The target was a YbaK/aminoacyl-tRNA synthetase-associated domain-containing protein from Chloroflexota.

Target sequence: MNKAKFIEDTVKSTLESLAIEYEWIEVDPDFADTASFCKKYGFGMDKSGNTIILASKRGEKKYSACIVLGTDRLDVNKKVRDLMGVSRLSFANTDEIMYLTGMMVGGVTPFGLPNSLPIYIDATIMSKDYVILGGGSRSGKIKISPSALLNIRSAKVIEGLSMPTTS

Starting minibinder: MKEKEIKELREYLEYNFELFLKIYKASKNPKERKEQAKIFLERVEIYERRFEKLKKESGDDSKSKEAKKIEKLIKKIKAALKKLIK

Computed backbone of the complex, before any changes:
């Protein structure tokens, strides 16, 4: 079964249906994580975004997708918890990620997510001239203008979604 | 030409349905179960639209054994999910 090709084609179809200009970057799956990708392919971690799936641990089951730069860490314990209106969060596990997104761990992207999945975009991403995001699989990534994220109706730009690792 | 792509789509849908059943079976919260079924139905509809596109592009291949298999699978899954959401 060629899961990667199916996933990639779904992401590309989503981008094309939104009339988004993008560059597809072929990636060796062994180097799909952000740090390895940036080192091997010559991109900055401050230009690469991670899409992180969060899950509530108690009560009504809720999920969200949060997008932050590779140089930053997500404020899970306060900002995301408050945004989701839940008492406790965890990162979604591999099964939950595949179930919610139909995408591979390390390749999750906001393009092609269910309408019911809230998407929060860290505001620091919007200041970049481009951003590298997952392509759904471990075999590709997309290079786009950050403004392309505004084509996702369920997405909201959030001030302070992340905390920089250095200041 | 499209027969391989239709087979891959069917196999991927089967994998995701098995994953849905695993998560659904583990849940004891009625609201969680309905939400899980609603989310998975949205994903099945994405796959169905992709299948319909492949079918239009396939011509005679749209009558293939793989196309018939995936049509039956989609109908079965959607019926089950709609029942769970009610």
């Amino acid at each position: 079964m060629n899961k990667a090709k199916f996933i990639e084609d779904t992401v590309k179809s989503t981008l094309e249906s939104l009339a988004i200009e993008y560059e597809w970057i072929e990636v060796d799956p062994d180097f799909a994580d952000t740090a390895s990708f940036c080192k091997k392919y010559g991109f900055g971690m401050d230009k690469s975004g991670n899409t992180i799936i969060l899950a509530s641990k108690r009560g009504e089951k809720k999920y969200s997708a949060c997008i932050v730069l590779g140089t930053d860490r997500l404020d899970v314990n306060k900002k995301v918890r408050d945004l989701m209106g839940v008492s406790r969060l965890s990162f979604a596990n591999t099964d939950e990620i595949m179930y919610l997104t139909g995408m591979m761990v390390g390749g999750v992207t906001p393009f092609g997510l269910p309408n019911s999945l809230p998407i929060y975009i860290d505001a620091t991403i919007m200041s970049k001239d481009y951003v590298i995001l997952g392509g759904g699989s471990r075999s590709g990534k997309i290079k786009i203008s950050p403004s392309a994220l505004l084509n996702i109706r369920s997405a909201k730009v959030i001030e302070g979604l992340s905390m920089p690792t250095t200041s | 030409m499209k027969e391989k792509e239709i087979k891959e789509l069917r196999e991927y849908l089967e994998y995701n349905f098995e994953l849905f059943l695993k998560i659904y079976k583990a849940s004891k919260n009625p609201k969680e179960r309905k939400e899980q079924a609603k989310i998975f139905l949205e994903r099945v509809e994405i796959y169905e639209r992709r299948f319909e596109k492949l079918k239009k592009e396939s011509g005679d291949d749209s009558k293939s054994k793989e196309a018939k298999k995936i049509e039956k699978l989609i109908k079965k899954i959607k019926a089950a999910l709609k029942k769970l959401i009610k």

All structures and binding effects described here were computed, not measured.

## Candidate 1

Y12→L + E32→S changed helices 1 and 2 of the starting binder, which had no reliable docked position from which to read contacts. The pair appeared in the model to enhance binding greatly, and the candidate became the incumbent. L12 lay against target K3 and F6, while S32 touched target K61 and hydrogen-bonded to its backbone. A foothold on each helix may have settled the pose.

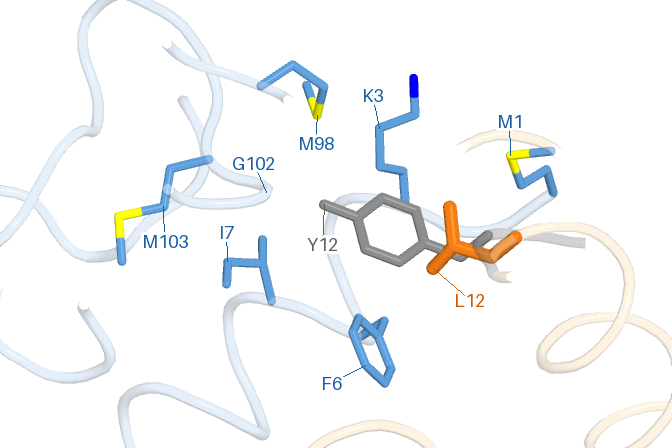
Y12→L near target K3, F6 and I7, with the old side chain gray, the new one orange and target residues blue. Here and below, any dashes link polar atoms that lie close in one sampled model; the text counts only contacts that most of the models share.

## Candidate 2

I23→H + I39→L altered helix 1 beside target D95, E96 and Y99, and helix 2 beside target Y99, L100 and P114. This was predicted to be detrimental to binding. H23 lost D95, L39 traded Y99 and P114 for target Y63, and binder Q36 lost its backbone hydrogen bond to Y99. A looser hold around Y99 may have been responsible.

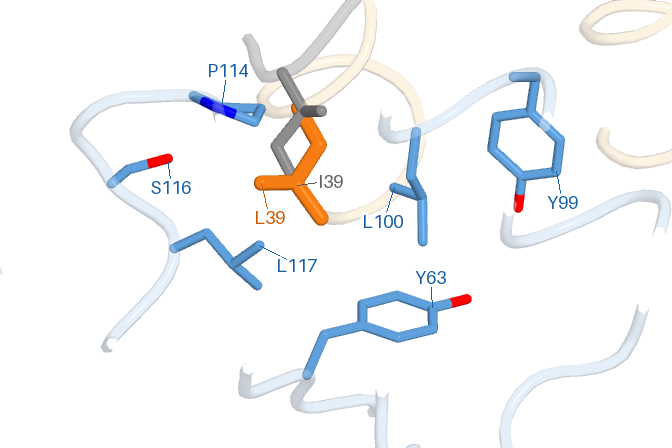
I39→L among target Y63, Y99, L100 and P114.

## Candidate 3

I39→L + L54→I paired the same leucine with a change at a helix 2 position that had no persistent target contact. The modeled interaction was undermined. L39 reached target Y63, L100, P114, S116 and L117, while I54 stayed clear of the target. These broader contacts did not explain the loss.

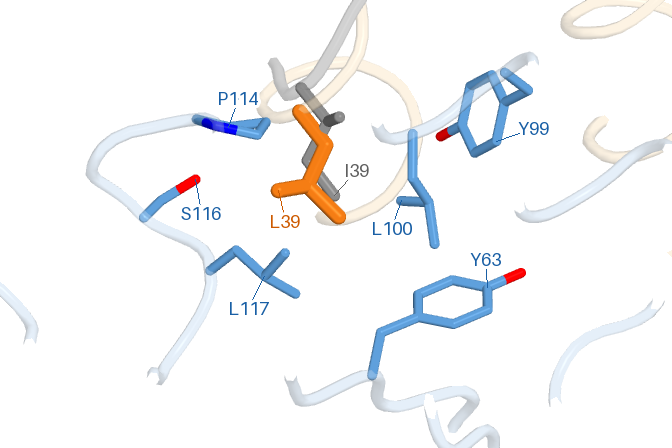
I39→L beside target Y63, P114, S116 and L117.

## Candidate 4

L9→G + I39→L again replaced I39 and removed a helix 1 side chain that rested on target F6. The binder became far tighter in the prediction, and this was the new incumbent. G9 only grazed F6, but binder E5 now met target F6 and D9, despite sharing D9's charge. L39 made the same contacts as in candidate 3, which pointed tentatively to glycine letting helix 1 settle closer.

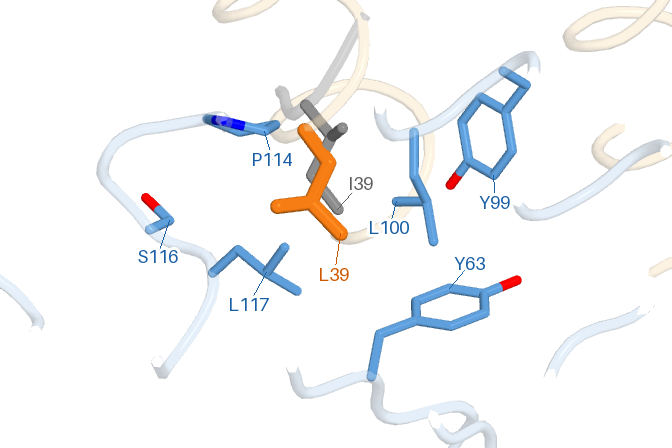
I39→L with target Y63, L100, P114 and L117.

## Candidate 5

E5→Y + K31→N + Q36→N replaced residues lying against target K5, F6 and D9 (E5), E60 (K31) and Y99 (Q36). Carrying these, the binder was expected to be weaker than the incumbent. Y5 swapped the charge repulsion with D9 for a hydrogen bond, but both asparagines on helix 2 only brushed the target. Their shorter reach may have outweighed that relief.

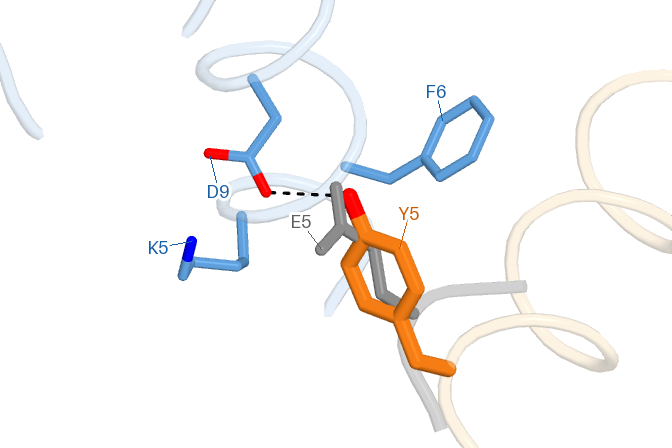
E5→Y beside target K5, F6 and D9.

## Candidate 6

E8→K + F51→H changed a helix 1 glutamate that touched target K3 and hydrogen-bonded to the target F6 backbone, and a helix 2 ring resting on F6. The computed effect was to weaken binding greatly. Neither new residue held a contact, and binder E11 lost its salt bridge to K3. Lysine probably suited this lysine-rich stretch poorly, and histidine offered F6 a less hydrophobic partner.

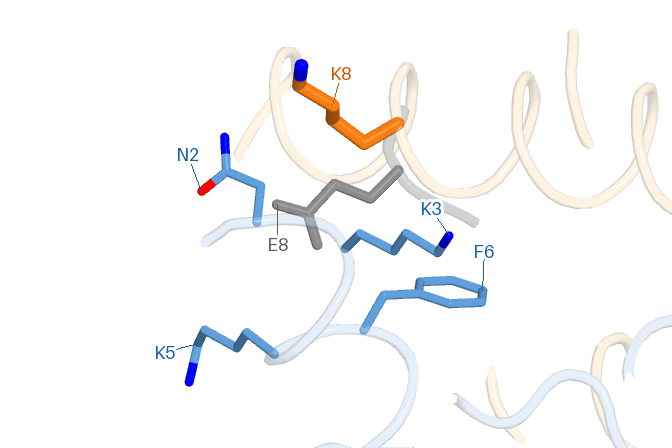
E8→K near target K3, K5 and F6.

## Candidate 7

I23→H + E35→L replaced an isoleucine on target E96 and Y99 and a helix 2 glutamate that skimmed target K61. Modeled binding appeared essentially unaffected, so the incumbent stayed. H23 touched target D95 and Y99, L35 made only glancing contacts, and binder L19 gained Y99. Keeping Y99 covered may have made the exchange tolerable.

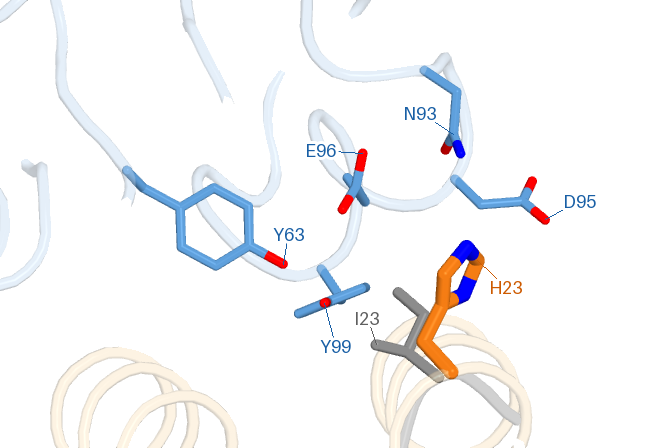
I23→H near target D95, E96 and Y99.

## Candidate 8

N16→L + E35→L + I70→F combined the same E35 mutation with changes to a helix 1 asparagine on target M98 and a helix 3 isoleucine without lasting target contact. The set was predicted to be beneficial and became the incumbent. L16 covered target M98 and G102, F70 reached target F6, and L35 remained peripheral. Binder Q36 and R43 gained hydrogen bonds to target Y63 and the target G112 backbone, respectively. Better burial of nonpolar M98 and F6 was a plausible cause, though no mutation was isolated.

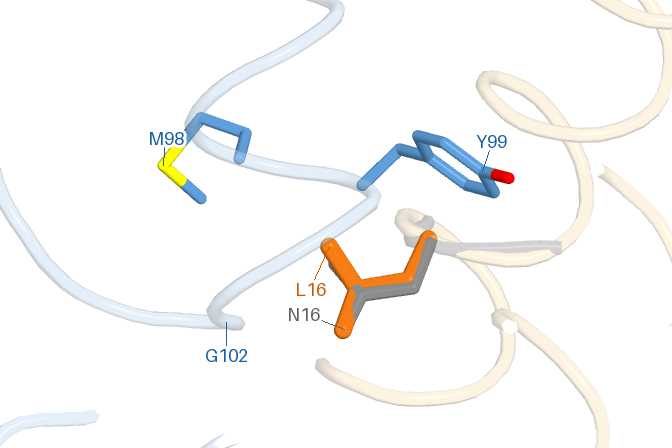
N16→L beside target M98, Y99 and G102.

## Candidate 9

L35→V + R50→I changed the peripheral leucine and a helix 2 arginine that lay on target F6 and T10, salt-bridged target D9 and hydrogen-bonded to target S13. The predicted interaction was preserved, and the incumbent stayed. V35 met target E60, while I50 kept only F6 and T10. The arginine's polar bonds seemed dispensable, perhaps because water competes for such partners.

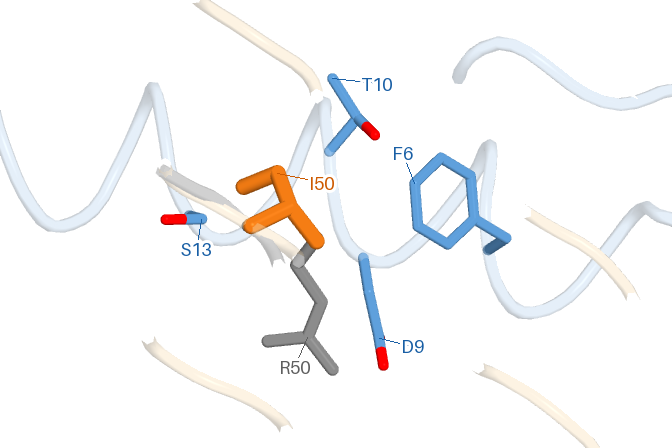
R50→I near target F6, D9, T10 and S13.

## Candidate 10

E5→D + Y15→H + R43→Y altered E5 on target K5, F6 and D9, Y15 on target M98, and R43, which hydrogen-bonded from helix 2 to the backbone of target L100, T101 and G112. The binder became weaker in the model. D5 hardly reached F6, H15 lost contact, and Y43 lay on target T101 and G102 without those bonds. Tyrosine cannot donate to several carbonyls as arginine can, which may have contributed.

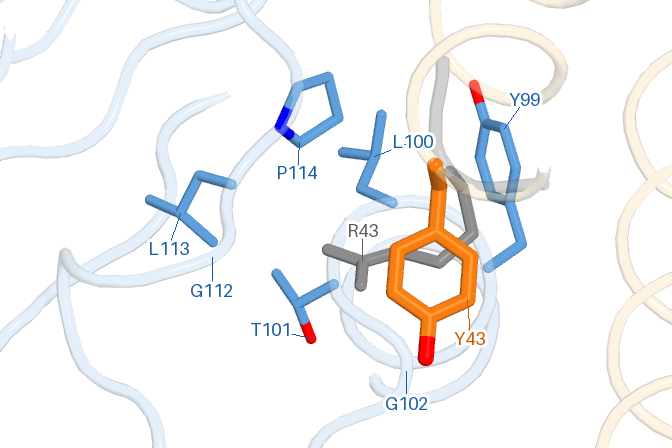
R43→Y beside target L100, T101, G102 and G112.

## Candidate 11

G9→V + L19→D changed the glycine next to target F6 and a helix 1 leucine on target D95 and M98. With these, the binder was expected to be far weaker than the incumbent. V9 touched F6, but binder E5 lost its hold on target K5 and F6, and D19 sat close to the like-charged D95. Both renewed bulk at position 9 and charge repulsion were plausible causes.

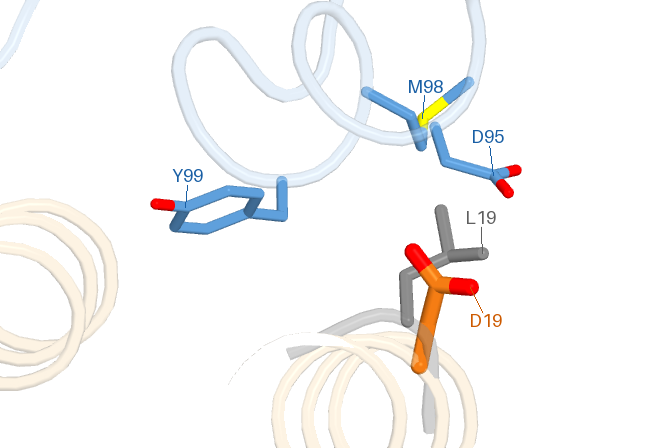
L19→D near target D95, M98 and Y99.

## Candidate 12

K38→Q + L39→I + K53→E altered helix 2, where K38 grazed target S116, L39 contacted target Y63, L100, P114, S116 and L117, and K53 salt-bridged target E16. The computed effect was to leave binding about as it was, and none was kept. Q38 still grazed S116, I39 retained Y63, L100 and P114, and E53 hydrogen-bonded to target S13 in place of binder R50. The hydrophobic contacts that survived apparently sufficed.

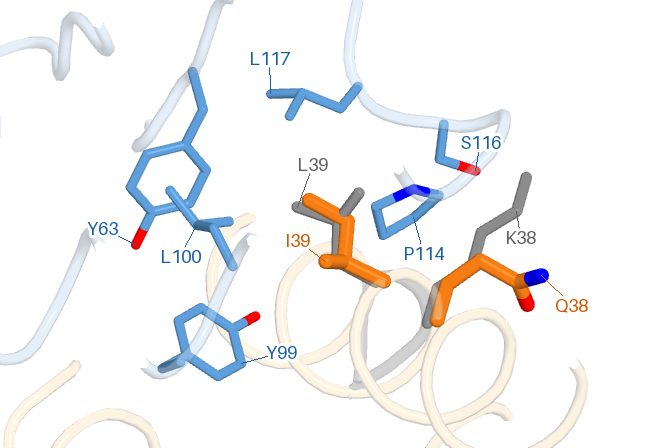
L39→I and K38→Q near target Y63, L100, P114 and S116.

## Candidate 13

L39→F + R43→Y + F70→I replaced the leucine between target Y63 and P114, the backbone-bonding arginine and the helix 3 ring on target F6. Together they appeared to impair modeled binding severely. F39 lost P114, Y43 again lacked the backbone hydrogen bonds, and I70 fell short of F6. Loosening separate parts of the interface at once probably explained the size of the drop.

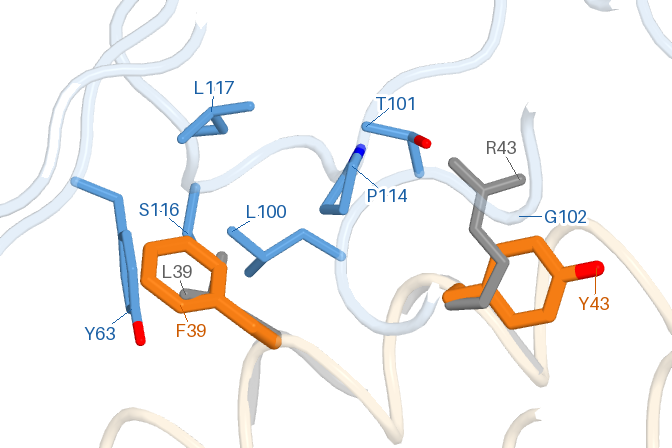
L39→F and R43→Y among target Y63, L100, T101 and P114.

## Candidate 14

Y15→Q + K38→H changed the tyrosine on target M98 and the lysine skimming target S116. The pair was predicted to be neutral and was not adopted. Q15 left M98 and brushed target K3, while H38 hydrogen-bonded to S116. Either Y15 contributed little or the new bond compensated.

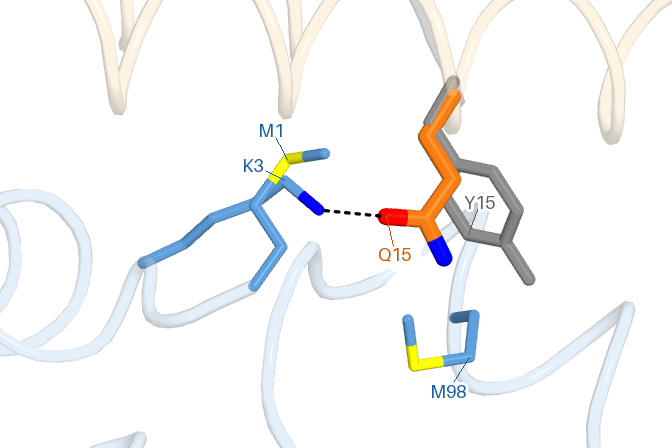
Y15→Q near target M1, K3 and M98.

## Candidate 15

K2→A + Q36→P + K53→E replaced a helix 1 lysine away from the target, the glutamine hydrogen-bonded to target Y63 and Y99, and the lysine paired with target E16. The modeled interaction held level, leaving the incumbent in place. A2 made no contact, P36 rested on target K61, and E53 again bonded to target S13. Binder S32 gained a hydrogen bond to the target G59 backbone, possibly offsetting those lost from Q36.

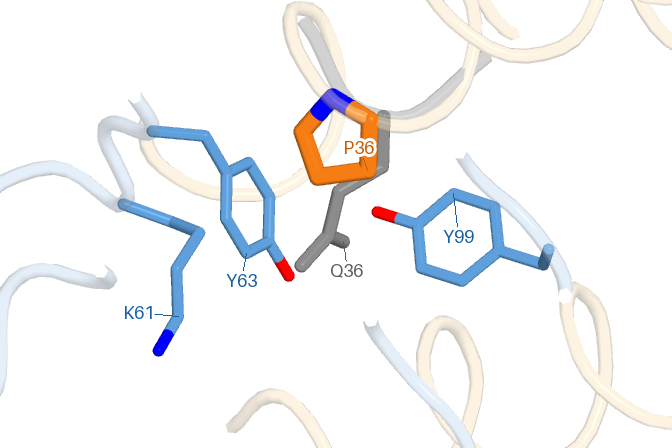
Q36→P beside target K61, Y63 and Y99.

## Candidate 16

E8→D + F40→S + K53→E shortened the glutamate on target K3 and the target K5 and F6 backbone, removed a helix 2 ring from target Y99, and repeated the charge reversal near target E16. The binder was predicted to be neither tighter nor weaker, and none was kept. D8 held K3 without the backbone bonds, S40 only skimmed Y99, and E53 bonded to target S13. Alongside candidate 6, this suggested that charge mattered more than length at position 8.

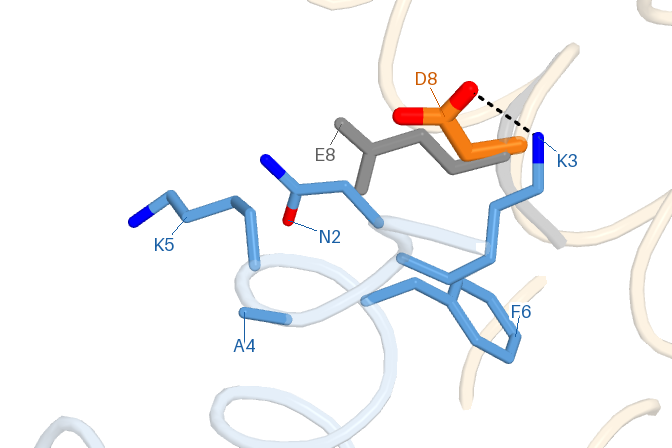
E8→D near target K3, K5 and F6.

## Candidate 17

L19→I + F20→L changed helix 1 neighbors lying on target D95 and M98 (L19) and Y99 (F20). The binder was expected to be no different from the incumbent, which stayed. Both new residues kept those partners, although binder E11 lost its salt bridge to target K3. Hydrophobic character seemed to matter more here than exact shape.

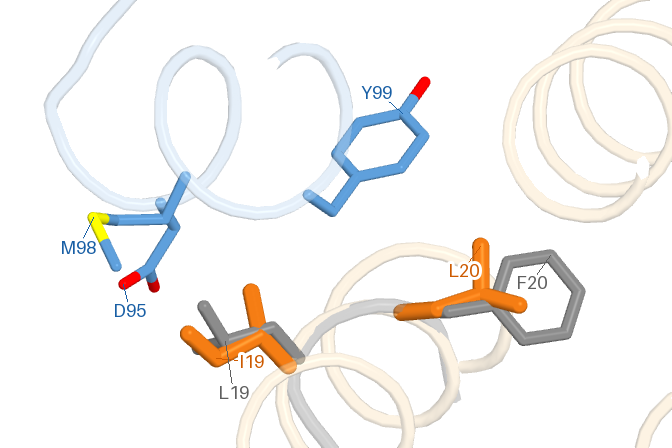
L19→I and F20→L against target D95, M98 and Y99.

## Candidate 18

L39→Y + Y47→I replaced the leucine between target Y63 and P114 and a helix 2 tyrosine on target F6 and T10. Computed binding was left much as it was, and neither was adopted. Y39 lost only P114, and I47 kept only F6. Position 39 apparently had room for a ring, so F39 alone was unlikely to explain candidate 13.

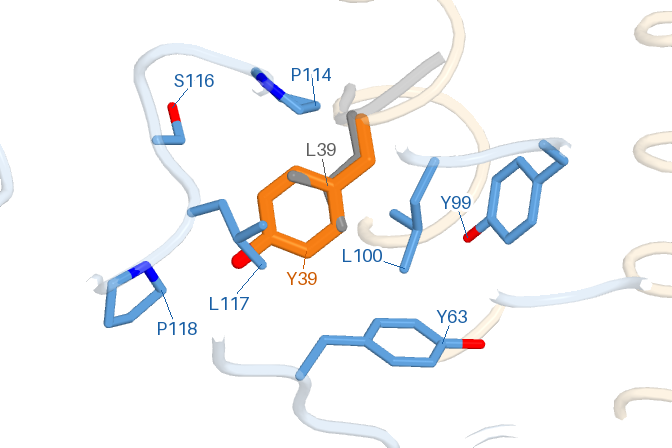
L39→Y among target Y63, L100, S116 and L117.

## Final design

Candidate 8 was the best overall, carrying L9→G + Y12→L + N16→L + E32→S + E35→L + I39→L + I70→F. It was predicted to bind far better than the start, with a confidently modeled interface.

Final sequence: MKEKEIKEGRELLEYLFELFLKIYKASKNPKSRKLQAKLFLERVEIYERRFEKLKKESGDDSKSKEAKKFEKLIKKIKAALKKLIK

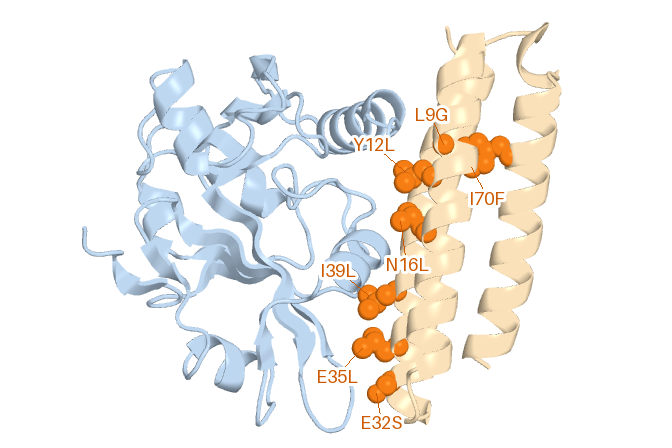
The final complex, with the target pale blue, the binder pale orange and side chains that differ from the start as orange spheres.

## What the target wants

The predictions favored hydrophobic cover in three places, though mutations were always tested in groups. Around target F6 and I7, they favored binder L12 and F70, with F51 retained and a small residue at position 9. Along target M98 and Y99, they favored nonpolar side chains at binder positions 16, 19 and 20. Between target Y63, L100 and P114, binder position 39 accepted leucine, isoleucine or tyrosine.

Among polar residues, the predictions favored an acid at binder position 8 near target K3, and binder R43 bonding to the target backbone. Binder S32, bonded to the target K61 backbone, arrived with the first stable pose. The salt bridges from binder R50 and K53 appeared replaceable.

The changes to avoid, each seen only in candidates predicted to be weaker, included lysine at binder position 8, histidine at 51, valine at 9, aspartate at 19 beside target D95, and tyrosine in place of R43.